Target, a DUF2190 family protein from a Chloroflexota bacterium: MAALSGQKTVTTAGTAEALGSVNVQGPLMVKALTTNTGLAYIGNDGAGDVASTNGLPLLAGDVVVFDWVGNLASIMVDVAVDGEGVAWIVLDL

Starting antibody Fv: VH: EVQLVQSGGGLVKPGGSLRLSCAASGITLSDIATSWVRQAPGKGLEWVSVIYAGGNTYYADSVKGRFTISRDNSKNTLYLQMNSLRAEDTAVYYCARPPDDYDFLDALAYWGQGTLVTVSS VL: DIQMTQSPSSLSASVGDRVTITCRASQSVYILLNWYQQKPGKAPKLLIYAASTLQSGVPSRFSGSGSETEFTLTISSLHPDDFATYYCQQNLDGSPWTFGQGTKVEIK

The site combines a strand surface, including the target's Met29, Lys31, Val63, Val65 and Ile89, with loops around Thr34 and Ala60. Binder residues carry H: for the heavy chain or L: for the light chain and are numbered sequentially along each chain, while target residues have no prefix. All structures here are models, and every gain or loss in binding was judged from the predicted interface, with nothing measured.

In the starting model, CDR-H2 lay against the Thr34 and Ala60 loops. CDR-H3 covered Met29, Ala87 and Ile89, with a salt bridge from H:Asp106 to Lys31, and CDR-L1 met Met29, Val65 and Leu91.

The first round tried L:Leu92Val in CDR-L3, and predicted affinity fell. The leucine had only grazed Val63 and Val65, yet the valine variant could not be placed reliably on the target. Valine is shorter and branches next to the backbone, so it may have lost reach or disturbed the loop. The starting design was kept.

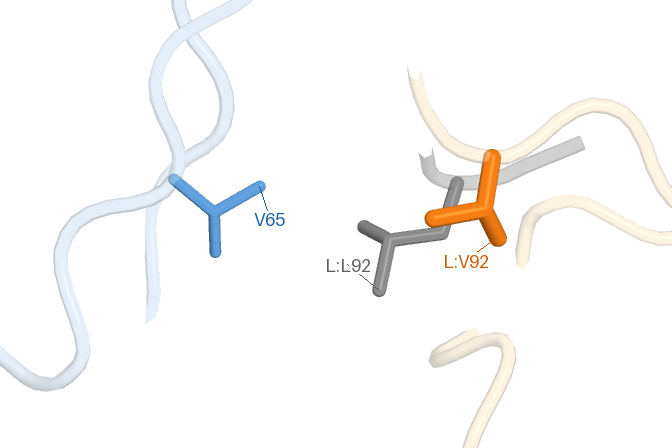
L:Leu92Val near Val65, with the old side chain in gray, the new one in orange and target residues in blue. Only one of the repeated predictions is pictured each time, with dashes for its possible hydrogen bonds; a bond that most other predictions lack is treated as absent in the text.

H:Leu105Phe, in CDR-H3, was predicted to strengthen binding. Both side chains rested against Ile89, where the larger ring may have offered more hydrophobic surface. Elsewhere, H:Tyr58 gained a hydrogen bond to the Ala60 backbone and L:Tyr30 reached Met29, although H:Ala53 lost some contact with Thr34. The benefit could therefore have come partly from a small resettling of the interface. This became the best design so far.

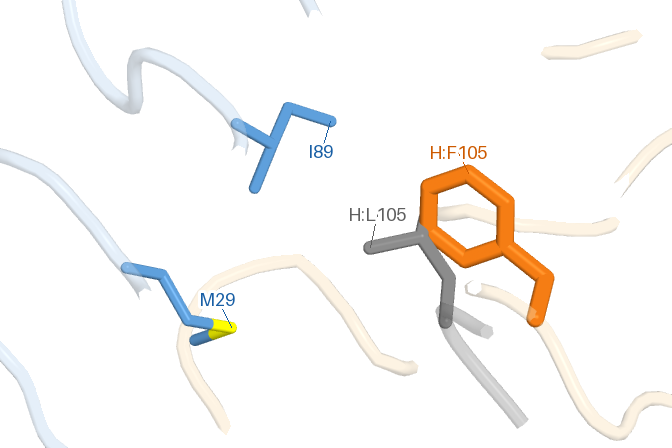
H:Leu105Phe with the target's Met29 and Ile89.

With H:Phe104Leu, one position earlier, predicted affinity dropped sharply. The phenylalanine had nestled among Met29, Lys31, Ala87, Trp88 and Ile89, while its backbone hydrogen-bonded to Lys31. The leucine variant gave no trustworthy binding geometry. Leucine keeps the hydrophobic character but lacks the broad, flat ring, which was probably needed to span these residues.

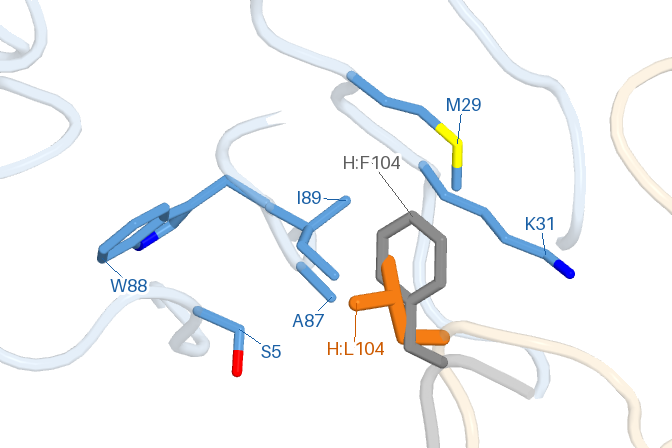
H:Phe104Leu among Ser5, Met29, Lys31, Ala87, Trp88 and Ile89.

H:Phe104Ile was also predicted to bind far worse, and its placement was likewise uncertain. Moving the branch point did not make up for the ring, suggesting that the patch between Met29 and Ile89 needs size and shape as well as hydrophobicity. H:Phe104 stayed.

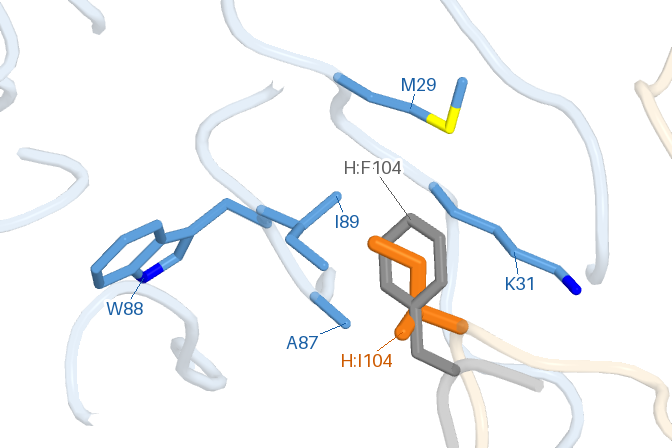
H:Phe104Ile with Met29, Lys31, Ala87, Trp88 and Ile89.

The next round made H:Ala53Pro in CDR-H2, and predicted affinity rose substantially. Alanine had touched Thr35 and shared a backbone hydrogen bond with Thr34. Proline, which has no amide hydrogen to donate, gave up that bond and laid its ring against both threonines. Nearby, H:Asn56 gained a hydrogen bond to the Asn36 backbone and contact with Ala60. Proline restricts the backbone, so it plausibly held the loop in a shape that suits the target. It joined H:Phe105 in the best design so far.

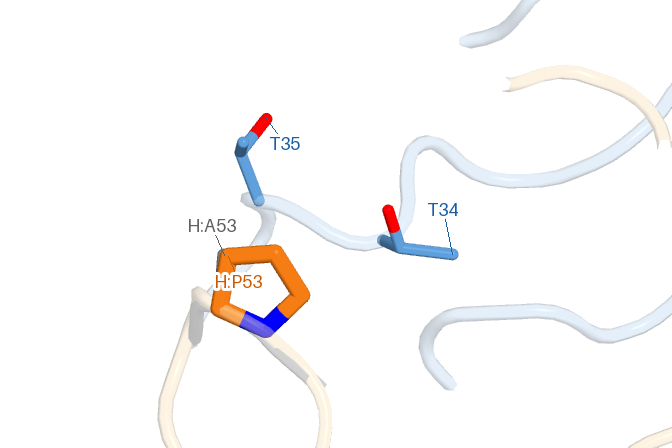
H:Ala53Pro beside Thr34 and Thr35.

L:Leu32Phe, in CDR-L1, was predicted to weaken binding. Leucine had bridged Met29 and Val63, whereas phenylalanine kept Met29 and traded Val63 for Leu91. H:Asp103 picked up contacts with Gln7 and Ala87, but H:Phe104 lost its backbone bond to Lys31, L:Ile31 left Leu91 and L:Leu92 left Val63. The extra bulk seems to have nudged its neighbours out of place, and the leucine was retained.

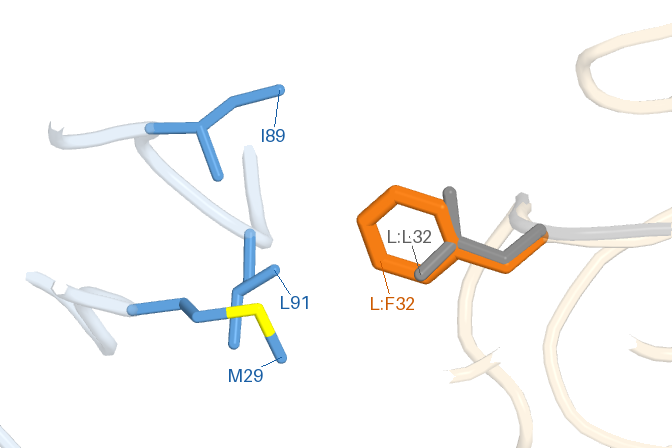
L:Leu32Phe with Met29, Ile89 and Leu91, the old binder laid onto the new pose.

Predicted affinity was much lower with H:Gly54Asp. This CDR-H2 glycine had made a backbone-to-backbone hydrogen bond with Thr34, and the aspartate variant had no dependable model of the complex. Where two backbones approach so closely, a side chain may be hard to accommodate, and glycine also permits turn geometries that other residues find costly. The substitution was dropped.

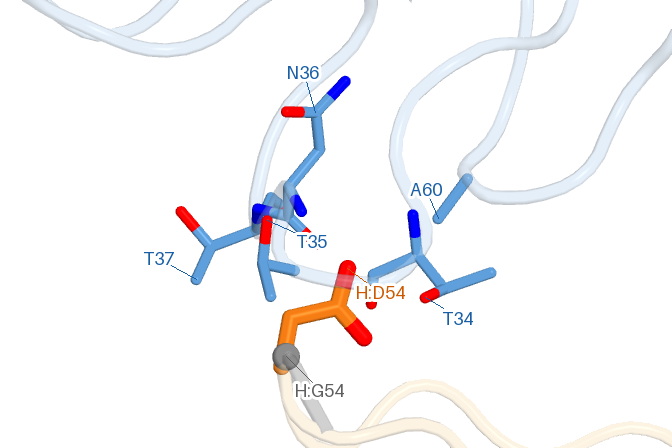
H:Gly54Asp laid onto the earlier design's pose, with Thr34, Thr35, Asn36, Thr37 and Ala60.

For L:Gly94Arg, in CDR-L3, predicted affinity increased. Glycine had only brushed Asp62. Arginine formed a salt bridge with it and hydrogen-bonded to the backbones of Ala60 and Gly61. An acidic side chain beside accessible backbone carbonyls is a natural partner for a guanidinium group, which likely explains the gain. L:Tyr30 also picked up Leu91, while H:Phe105 lost its contact with Ile89. The best design so far now carried H:Pro53, H:Phe105 and L:Arg94.

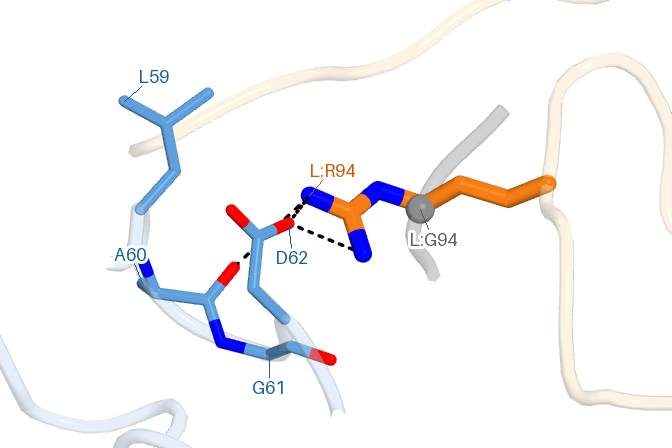
L:Gly94Arg with Leu59, Ala60, Gly61 and Asp62.

On that background, L:Leu92Thr was predicted to bind worse. The leucine by then lay against Val63, and threonine made no lasting contact with the target. H:Phe105 regained Ile89, but L:Arg94 lost its bonds to the Ala60 and Gly61 backbones. Since valine had also fared worse here, polarity alone is an unlikely cause. Both replacements are short and beta-branched, and leucine's reach may help seat CDR-L3. It was kept.

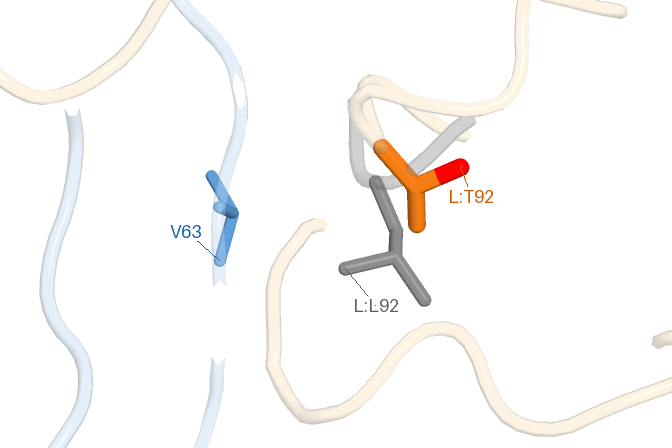
L:Leu92Thr next to Val63.

L:Leu32Pro brought a large decrease in predicted affinity. In place of leucine's contacts with Met29 and Val63, proline managed only a faint touch on Met29, and a new contact between H:Phe105 and Met29 did not compensate. Proline may also have strained CDR-L1. Both it and phenylalanine lost Val63, which suggests that leucine has the right length and shape for this spot. The best design so far was unchanged.

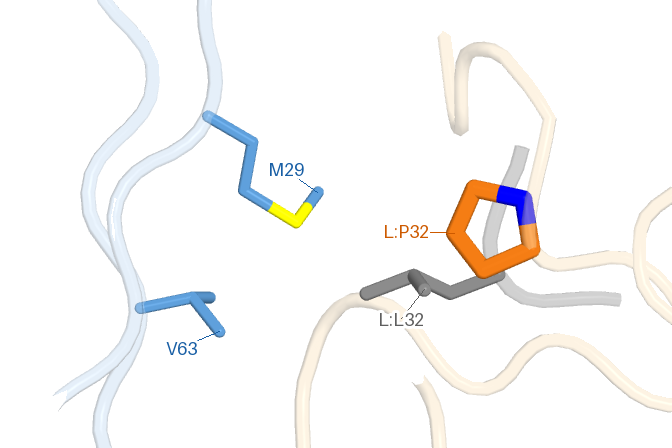
L:Leu32Pro with Met29 and Val63.

The round with H:Tyr58Leu gave a much lower predicted affinity. This CDR-H2 tyrosine had hydrogen-bonded to the Ala60 backbone, while leucine, shorter and without a hydroxyl, found no steady partner. H:Tyr52 and H:Asn56 also came away from Ala60, and the bond to Asn36 disappeared. New hydrogen bonds to Lys31 and Asp67 elsewhere did not offset this. The tyrosine, which was retained, appears to help hold the whole loop against the target.

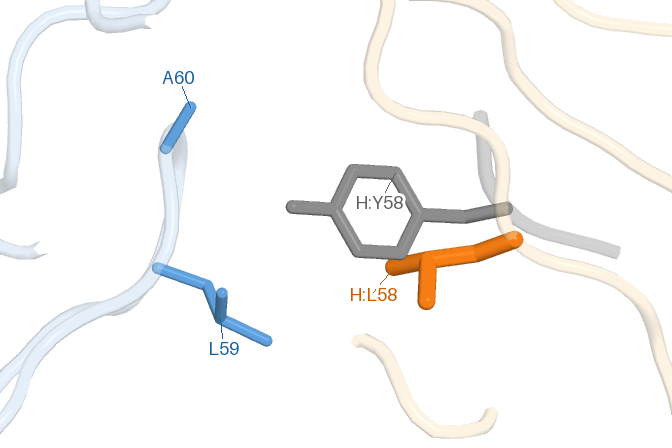
H:Tyr58Leu near Leu59 and Ala60.

H:Phe104Ser was predicted to weaken binding greatly. The small polar side chain kept none of the ring's contacts, the backbone bond to Lys31 went too, and the antibody shifted on the target. H:Ile32 and H:Ala33 now met Thr34, while H:Gly54 and H:Asn56 lost their hydrogen bonds to that loop. Together with the leucine and isoleucine results, this points to the ring as an anchor for the whole binding orientation, and it stayed in place.

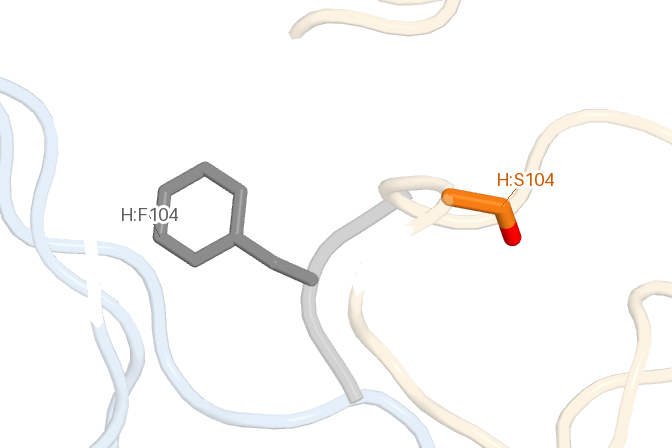
H:Phe104Ser with the old binder laid onto the new pose, where no target residue is close enough to be drawn.

Predicted affinity fell steeply with H:Gly54His. Histidine did make contacts of its own, touching Thr35 and Thr37 and hydrogen-bonding to the Thr35 backbone. However, glycine's bond to Thr34 was gone, H:Asn56 lost Asn36 and Ala60, and L:Asp93 ended up near the like-charged Asp62. The new contacts apparently came at the cost of the loop's original fit, so the substitution was not carried forward.

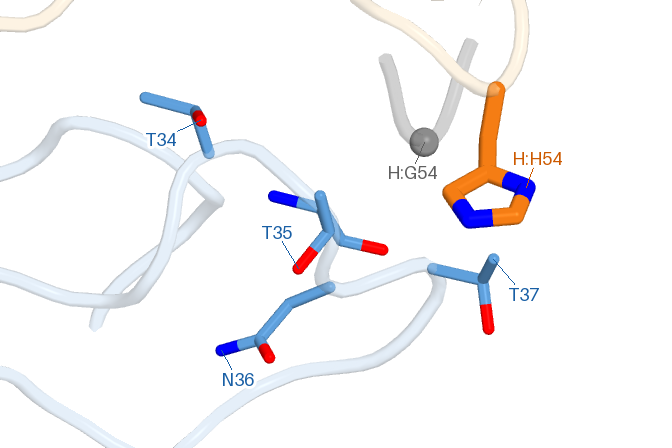
H:Gly54His with Thr34, Thr35, Asn36 and Thr37.

L:Ala50Tyr, in CDR-L2, was predicted to bind much worse. Alanine had no regular contact with the target, and tyrosine only skimmed Ile89. Meanwhile L:Leu32 and L:Leu92 both lost Val63, L:Arg94 lost its bond to Ala60, and L:Asp93 sat close to Asp62. The ring may have displaced the light chain while gaining almost nothing itself. The alanine was kept.

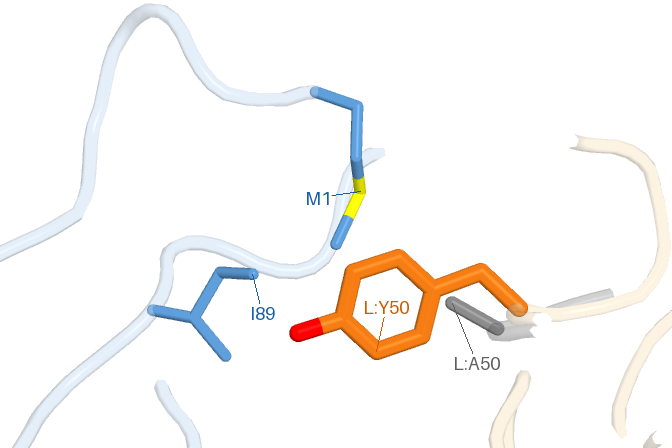
L:Ala50Tyr with the target's Met1 and Ile89.

With H:Gly54Ser, predicted affinity again decreased markedly. Serine preserved the backbone bond to Thr34, so losing that bond cannot be the common explanation at this position. As with histidine, H:Asn56 lost its hold on Asn36 and Ala60. Small, acidic and bulky replacements all did badly, which suggests that the turn depends on glycine's backbone freedom or its lack of a side chain. The glycine remained.

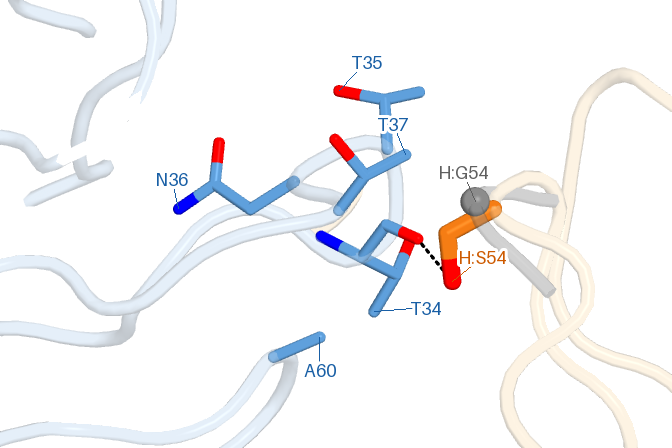
H:Gly54Ser with Thr34, Thr35, Asn36, Thr37 and Ala60.

The best design overall was H:Ala53Pro/H:Leu105Phe/L:Gly94Arg, with a confidently modelled interface and a predicted affinity far higher than that of the starting antibody.

Final sequence: VH: EVQLVQSGGGLVKPGGSLRLSCAASGITLSDIATSWVRQAPGKGLEWVSVIYPGGNTYYADSVKGRFTISRDNSKNTLYLQMNSLRAEDTAVYYCARPPDDYDFFDALAYWGQGTLVTVSS VL: DIQMTQSPSSLSASVGDRVTITCRASQSVYILLNWYQQKPGKAPKLLIYAASTLQSGVPSRFSGSGSETEFTLTISSLHPDDFATYYCQQNLDRSPWTFGQGTKVEIK

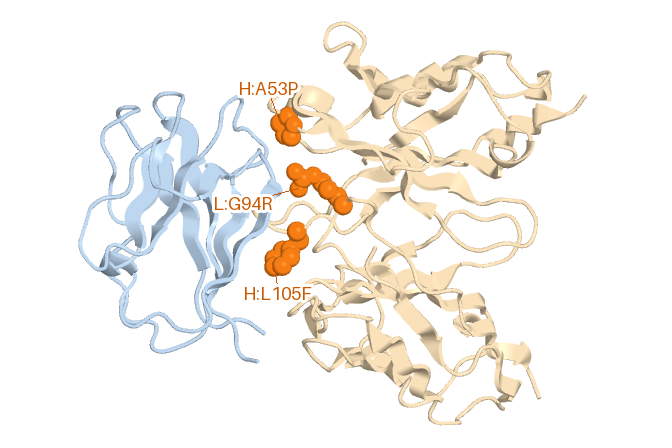
The whole final complex, with the target in pale blue, the binder in pale orange and the side chains that differ from the start as orange spheres.

For this target, the predictions favor an aromatic anchor, H:Phe104, on the patch formed by Met29, Lys31, Ala87, Trp88 and Ile89. Beside it, H:Asp106 pairs with Lys31, though that position was never varied. Phenylalanine is preferred over leucine at H:105, but it has no steady target contact in the final model, so its benefit may be indirect. The Thr34 loop is best met by H:Pro53 followed by H:Gly54, with H:Asn56 and H:Tyr58 hydrogen-bonding to the backbones of Asn36 and Ala60. Around Met29 and Val63, the models favor leucines at L:32 and L:92, and at Asp62 they favor a long, basic side chain, L:Arg94, that can also reach the neighbouring backbone.

The changes predicted to cost binding, and so to be avoided, are removing the ring at H:104, adding a side chain at H:54, swapping H:Tyr58 for an aliphatic residue, shortening L:92, putting phenylalanine or proline at L:32, and adding bulk at L:50.